# Reading the interface of a minibinder, mutation by mutation

The starting design is a 68-residue helical minibinder that sits against its target, a peptidoglycan domain protein, mainly through helix 3. Helices 2 and 4 and two loops supply the remaining contacts.

Target sequence: MDFDEAFERLIGHEGGFVDHPDDPGDATNWGITERVAREQGYTGQMRDMPRSTAREIYRRAYWQRARADQYDPAIGFQLFDAAVNHSIGTAIRFLQRAVGVADDGAVGPVTLQAIAAMPVPDVLARFNAERLEFYTELSTWPSFGKGWVRRVAGNLRYQAEDA

Starting binder sequence: SEEERRRKAAAVERIFDAYLRAGGRVTSSIMRLIVENFDVSDQLLVQFRREMDGNPEEFRKFLEDLAR

Predicted complex (target, then binder):
């Protein structure tokens, strides 16, 4: 699976245009804040952002920065999903814990060798286990836990398709 | 590290105070402060923003989770 399919999996869950009239610069579209849109070079109105512009922002801001294309496609998707839903650093730490290396959030040769040494289904099972354990320890678990668990359940179904 | 934990705890207090001064709203200025101090995606902030407005207890929990 390439970025285009990964993007289509994610974008269906993102909200449409939202603004807050009392706070200039507070608009979002496609789940993208105005801050990120301007940082990525979009100069148009937030309400008018084309889907194709949003796709390229997700590619640059998350997919490329997470280096998702350097992994098996199934791993690349799960890393991309976690990067968008938390941060690139947090997503990399889940992957590092999954393969039993230092969880410093930076992918080097040690991390890459450990990933390559483990069967893809095992990496993904461990990745999603780390993700679930992380959620159970958050103070916001009572408020957001159901949504996070449903997200991981969907990702487990994708794992069954992809790996 | 202990120094990083202290830095993050101070950031939580500064951002929470700014949130209260803004009338309990997660404004664009508040979101910028969060991104500058914590490793978090803008997408996560967008998702939870509505639950945080007018809900200082939940917003504080959210900041403390980011600081872990």
């Amino acid at each position: 699976m390439d970025f285009d399919e990964a993007f289509e999996r994610l974008i269906g869950h993102e909200g449409g245009f939202v603004d807050h009239p009392d706070d200039p610069g507070d608009a979002t579209n496609w789940g993208i804040t105005e801050r990120v849109a301007r940082e990525q070079g979009y100069t148009g109105q937030m309400r008018d952002m084309p889907r194709s512009t949003a796709r390229e922002i997700y590619r640059r801001a998350y997919w490329q920065r997470a280096r998702a294309d350097q992994y098996d496609p199934a791993i690349g998707f799960q890393l991309f999903d976690a990067a968008v839903n938390h941060s690139i650093g947090t997503a990399i730490r889940f992957l590092q814990r999954a393969v039993g290396v230092a969880d410093d959030g930076a992918v080097g040769p040690v991390t890459l060798q450990a990933i390559a040494a483990m069967p893809v289904p095992d990496v993904l099972a461990r990745f999603n286990a780390e993700r679930l354990e992380f959620y159970t320890e958050l103070s916001t678990w009572p408020s957001f836990g159901k949504g996070w668990v449903r997200r991981v359940a969907g990702n487990l179904r994708y794992q069954a398709e992809d790996a | 590290s202990e120094e990083e934990r202290r830095r993050k705890a101070a950031a939580v207090e500064r951002i929470f105070d700014a949130y209260l001064r803004a009338g309990g709203r997660v404004t664009s200025s508040i979101m910028r402060l969060i991104v500058e101090n914590f490793d978090v995606s803008d997408q996560l902030l967008v998702q939870f923003r509505r639950e945080m407005d007018g809900n200082p207890e939940e917003f504080r929990k959210f900041l403390e989770d980011l600081a872990r």

All structures and binding outcomes here are computed, and none has been measured. Each trial mutates the binder and is compared with the parent sequence, meaning the best design so far.

## Helices 3 and 4 and the loop leading into them

Q: Binder Asp39, in the loop before helix 3, hydrogen-bonds to target Ser87 through both backbone and side chain. What does Asp39Tyr do?

A: It brings a large predicted loss and is dropped. The variant cannot be placed reliably on the target. A bulky ring is probably a poor substitute for a small carboxylate beside a serine hydroxyl.

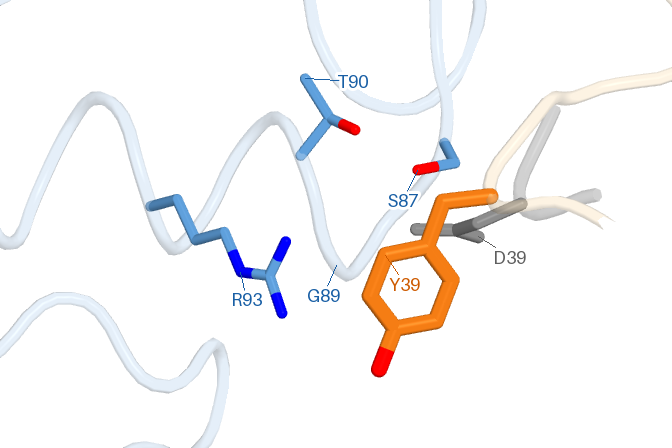
Asp39Tyr near target Ser87, Thr90 and Arg93, with the old side chain gray, the new one orange and target residues blue. In every panel, a dashed line is a polar contact in that particular model; some don't hold up in repeat predictions, and the text doesn't count them.

Q: Binder Glu58, on helix 4, hydrogen-bonds to target Ser143 and rests against Phe144. How does Glu58Gln fare?

A: Predicted affinity is about unchanged, so the parent sequence stays. Glutamine keeps the Ser143 bond without the Phe144 contact, suggesting that the charge matters little.

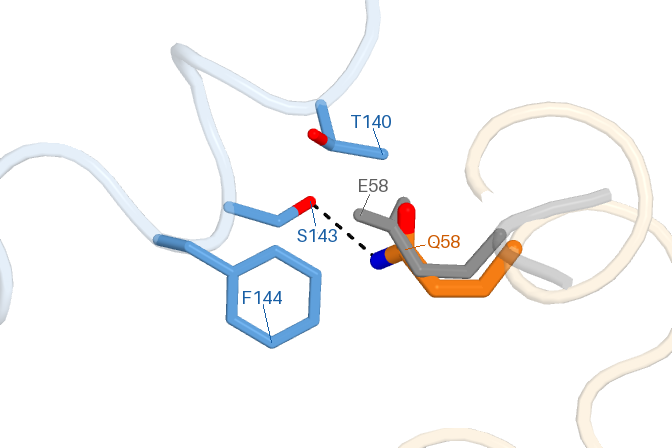
Glu58Gln beside target Thr140, Ser143 and Phe144.

Q: On helix 3, binder Leu44 lies against target Asn85. What follows from Leu44Gln?

A: The mutation is computed to be favorable and enters the parent sequence. Gln44 only grazes target Val84, Asn85 and His86, while binder Arg49 gains contact with target His20. An amide may suit this partly polar patch, though the local contacts do not clearly explain the gain.

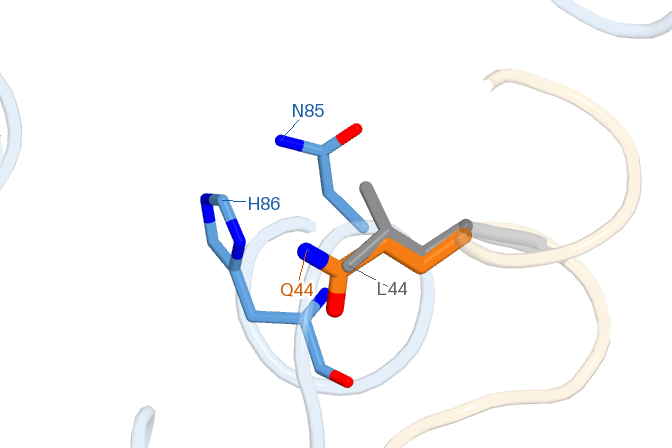
Leu44Gln beside target Asn85 and His86.

Q: Binder Asp65, on helix 4, touches target Leu138 and Ser139 and hydrogen-bonds to the backbones and side chains of Ser139 and Thr140. What happens with Asp65Ala?

A: Predicted affinity decreases sharply, and Asp65 stays. No dependable binding arrangement emerges, plausibly because a methyl group cannot accept those hydrogen bonds.

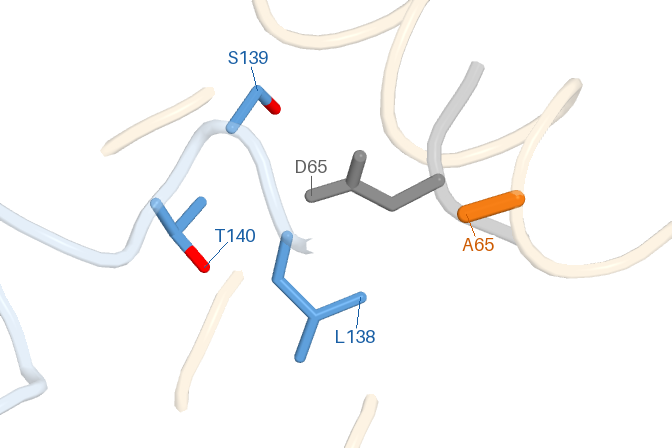
Asp65Ala beside target Leu138, Ser139 and Thr140.

Q: Binder Asp39 still hydrogen-bonds to target Ser87. How does Asp39Gly compare?

A: It is strongly disfavored by the calculation and set aside. The binder's placement is uncertain. Since both a large residue and a tiny one fare poorly here, losing the carboxylate is a likelier cause than size alone.

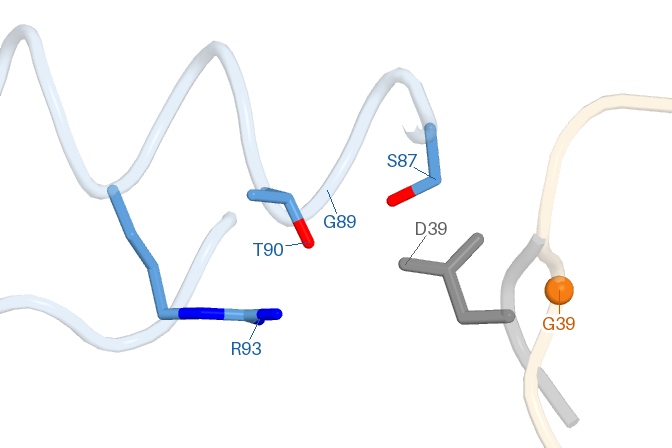
Asp39Gly near target Ser87, Gly89, Thr90 and Arg93.

## Charged and aromatic contacts

Q: Binder Asp42 forms a salt bridge with target Arg35, hydrogen-bonds to Thr33 and touches Thr33 and Val36. What does the extra methylene of Asp42Glu do?

A: It gives a predicted gain and is carried forward. Glu42 keeps the salt bridge and packing but not the hydrogen bond. New contacts join binder Ser28, Met31 and Gln43 to target Asp26, Thr33 and Tyr62, respectively, so the longer side chain may let this parent sequence settle differently.

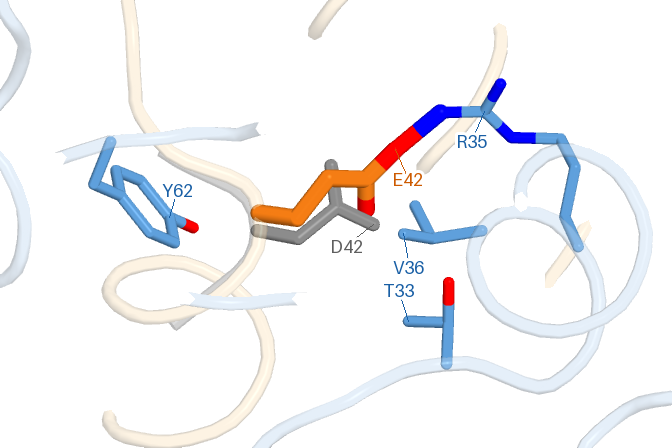
Asp42Glu among target Thr33, Arg35, Val36 and Tyr62.

Q: Binder Glu58 now makes just its hydrogen bond to target Ser143. What comes of Glu58Tyr?

A: The predicted loss is large, and the parent sequence stands. Tyrosine touches Ser143 without bonding to it. Its ring may fit poorly, although the contacts alone do not explain so large an effect.

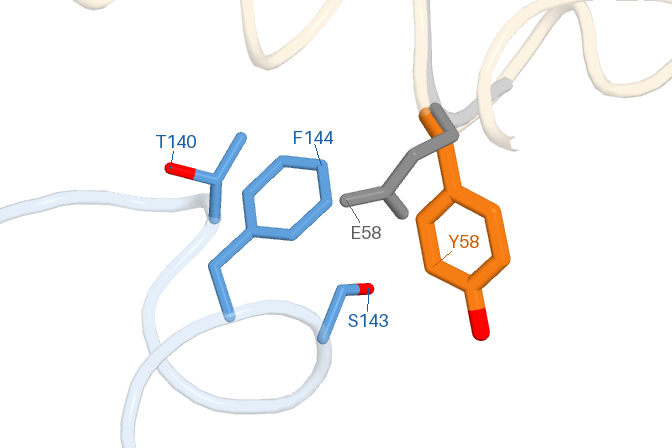
Glu58Tyr beside target Thr140, Ser143 and Phe144.

Q: Binder Phe48, on helix 3, nestles against target Phe144 and Trp148. How does Phe48Asn fare?

A: It is predicted to impair binding severely and is discarded. The model finds no trustworthy bound position. A small polar amide probably covers these aromatic rings poorly.

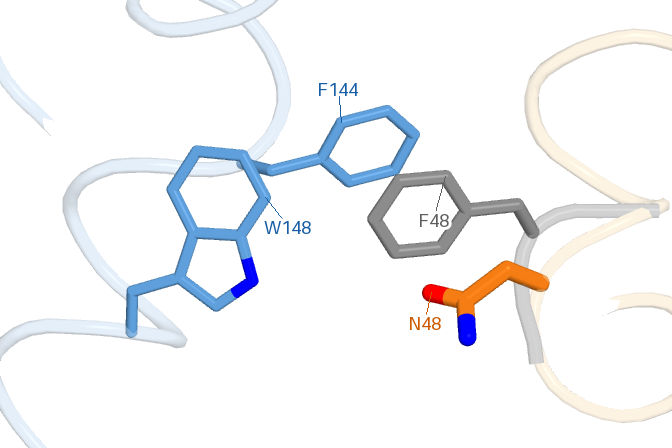
Phe48Asn, overlaid on the earlier design's pose, with target Phe144 and Trp148.

Q: Binder Arg49, on helix 3, touches and hydrogen-bonds to target His20, and meets Asp26 through a salt bridge and a bond to its backbone. What is the effect of Arg49Glu?

A: Predicted affinity decreases steeply, so arginine remains. The complex is poorly defined, perhaps because the charge reversal replaces attraction to Asp26 with repulsion.

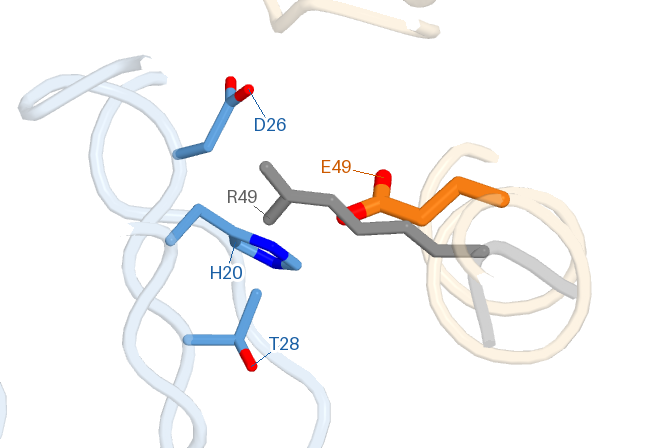
Arg49Glu near target His20, Asp26 and Thr28.

Q: With binder Arg49 holding the same target His20 and Asp26, what about Arg49Pro?

A: This is computed to be highly unfavorable and is not kept. Again no reliable placement appears. Proline cannot make arginine's polar contacts and may also distort helix 3.

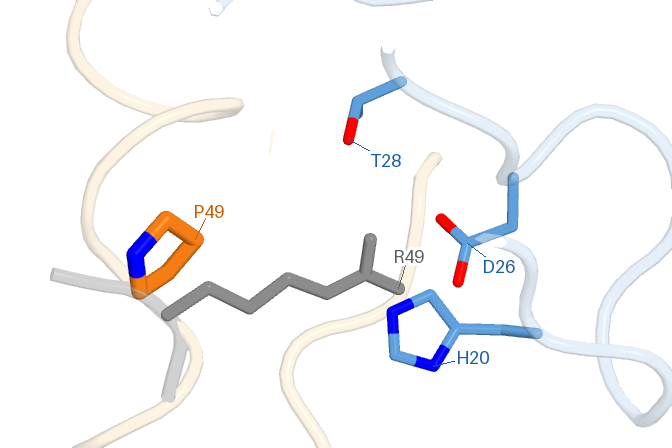
Arg49Pro, overlaid on the earlier design's pose, with target His20, Asp26 and Thr28.

## The target patches around Phe144 and His20

Q: Binder Glu58 retains its hydrogen bond to target Ser143. What does Glu58Leu do?

A: Predicted affinity increases, and Leu58 joins the parent sequence. It fits against target Thr140, Ser143 and Phe144. Binder Gln44 and Lys61 gain hydrogen bonds to target Asn85 and Ser139, while binder Met52 loses touch with Phe144. Taken with the glutamine and tyrosine trials, this suggests that a medium-sized nonpolar side chain is worth more here than the hydrogen bond.

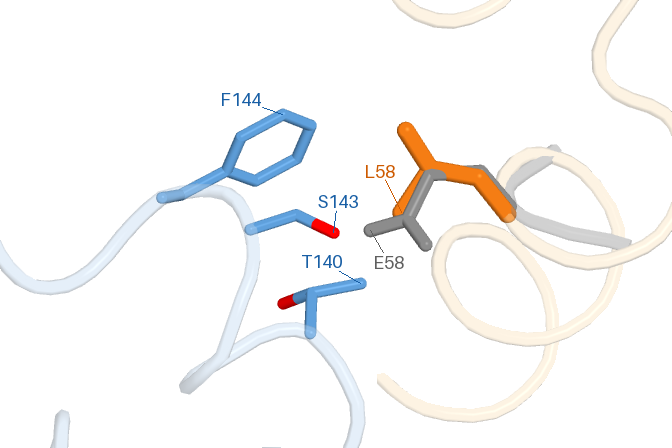
Glu58Leu beside target Thr140, Ser143 and Phe144.

Q: Binder Arg49 now lies against target His20 and forms salt bridges with Asp23 and Asp26. How does Arg49Asn compare?

A: The calculation strongly disfavors it, and the parent sequence is retained. No clear binding mode is found. All three replacements remove a long, positive side chain, which this acidic target loop appears to need.

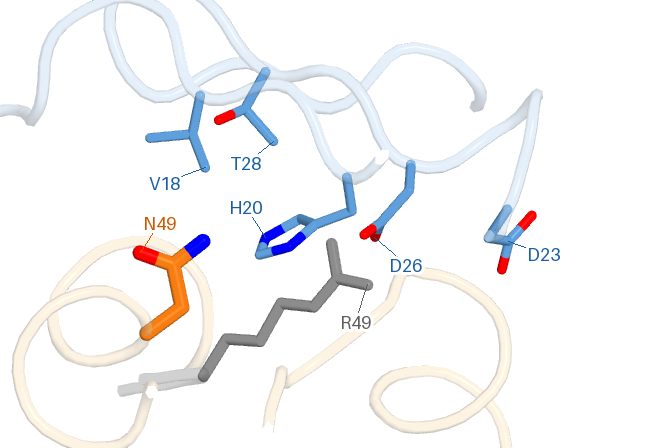
Arg49Asn near target His20, Asp23 and Asp26.

Q: Binder Arg25, in a loop, touches target Asp22, while binder Phe48 meets target Phe144 and Trp148. What follows from Arg25Met + Phe48Leu?

A: The pair produces a large predicted loss and is dropped. Met25 only brushes target His20, and Leu48 reaches Phe144 alone. Binder Ser41 loses a hydrogen bond to the backbone of target His86, and binder Arg68 loses a salt bridge with target Glu137. Removing a positive charge near the acidic loop may contribute, but this trial cannot separate the mutations.

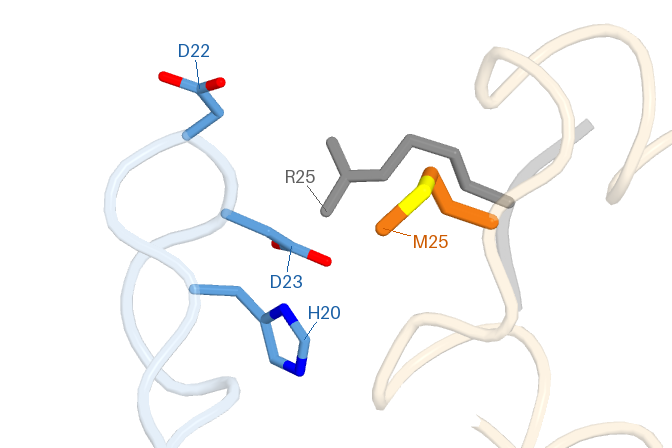
Arg25Met near target His20, Asp22 and Asp23.

## Along helix 3 and out to helix 4

Q: Binder Gln43 hydrogen-bonds to target Glu14 and touches Glu14 and Val84, and binder Phe48 still meets target Phe144 and Trp148. What follows from Gln43Asn + Phe48Leu?

A: Together they are predicted to improve binding, and both are carried forward. Asn43 keeps the Glu14 bond and Val84 contact, adding hydrogen bonds to target Tyr58 and the Gly31 backbone. Leu48 touches Phe144, and binder Gln47 gains bonds to target Glu14 and the His13 backbone. The richer polar network may explain the gain, though neither mutation is tested alone.

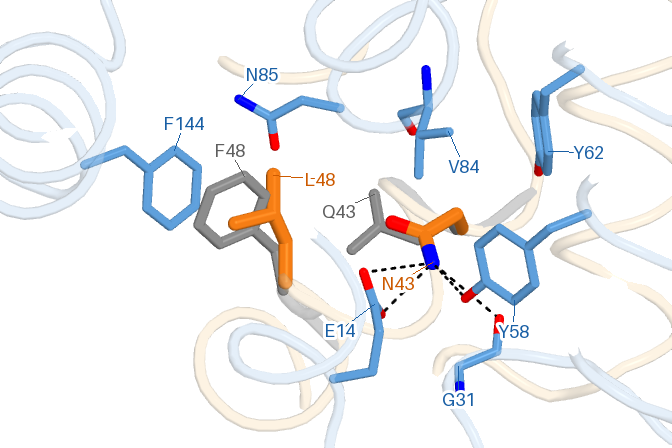
Gln43Asn + Phe48Leu with target Glu14, Gly31, Tyr58, Val84 and Phe144.

Q: Binder Glu42 now hydrogen-bonds to target Thr33, touches Thr33 and Val36, and pairs with Arg35. What happens on reversal, Glu42Asp?

A: The calculation sees little difference, so Glu42 stays. Aspartate keeps the hydrogen bond, salt bridge and Val36 contact. Glutamate's earlier advantage therefore seems to depend on the surrounding sequence.

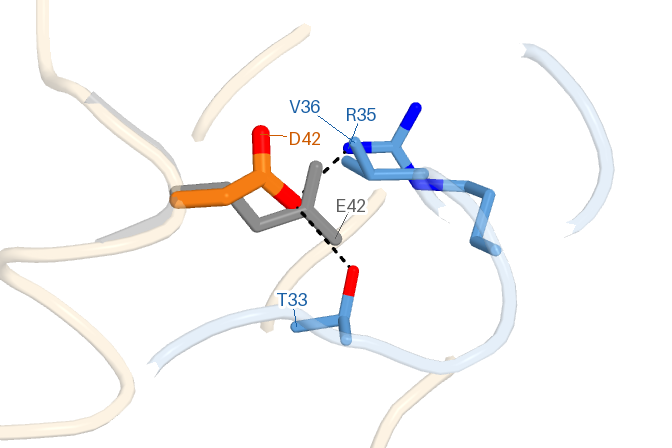
Glu42Asp beside target Thr33, Arg35 and Val36.

Q: Binder Val46, on helix 3, rests against target Thr28 and Gly31, while binder Asp65 engages target Leu138, Ser139 and Thr140. How does Val46Glu + Asp65Glu fare?

A: The result is a large predicted loss, and neither is kept. The bound arrangement is unresolved. Glu46 may force a charge into a tight space, or Glu65 may overreach its partners, but their effects cannot be told apart.

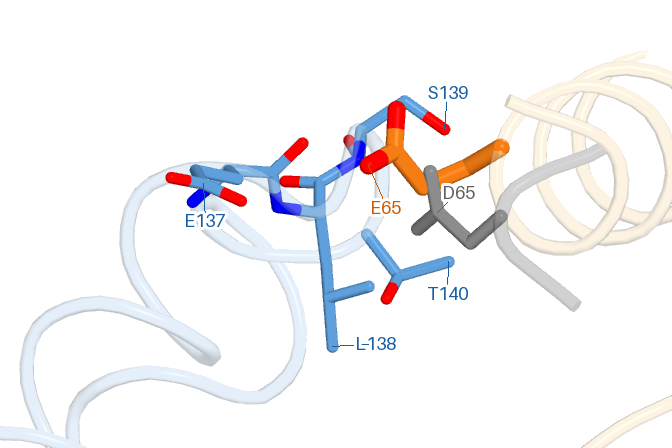
Asp65Glu near target Glu137, Leu138, Ser139 and Thr140.

## The whole interface

The best design of the series carries Asp42Glu + Gln43Asn + Leu44Gln + Phe48Leu + Glu58Leu. It shows a large predicted gain over the start, and its interface is modelled with confidence.

Final binder sequence: SEEERRRKAAAVERIFDAYLRAGGRVTSSIMRLIVENFDVSENQLVQLRREMDGNPELFRKFLEDLAR

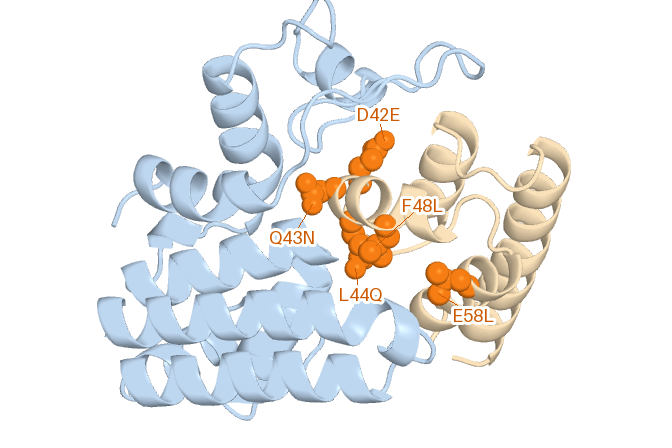
The final complex, with the target pale blue, the binder pale orange and side chains that differ from the start as orange spheres.

The predictions favor a binder with three charged anchors: Asp39 by target Ser87 and Arg93, Arg49 by target His20 and Asp26, and Asp65 by target Ser139 and Thr140. Along helix 3, they favor an acid at position 42 facing target Arg35, glutamine at 44 by target Asn85 and His86, and asparagine at 43 by target Glu14, at least alongside Leu48. Against target Phe144 they favor nonpolar binder side chains, with leucine at 58 and phenylalanine or, depending on context, leucine at 48.

They disfavor replacing the anchors, putting a small polar residue at 48, or putting tyrosine at 58. Arg25Met, Val46Glu and Asp65Glu also warrant caution, although each is disfavored only as part of a pair.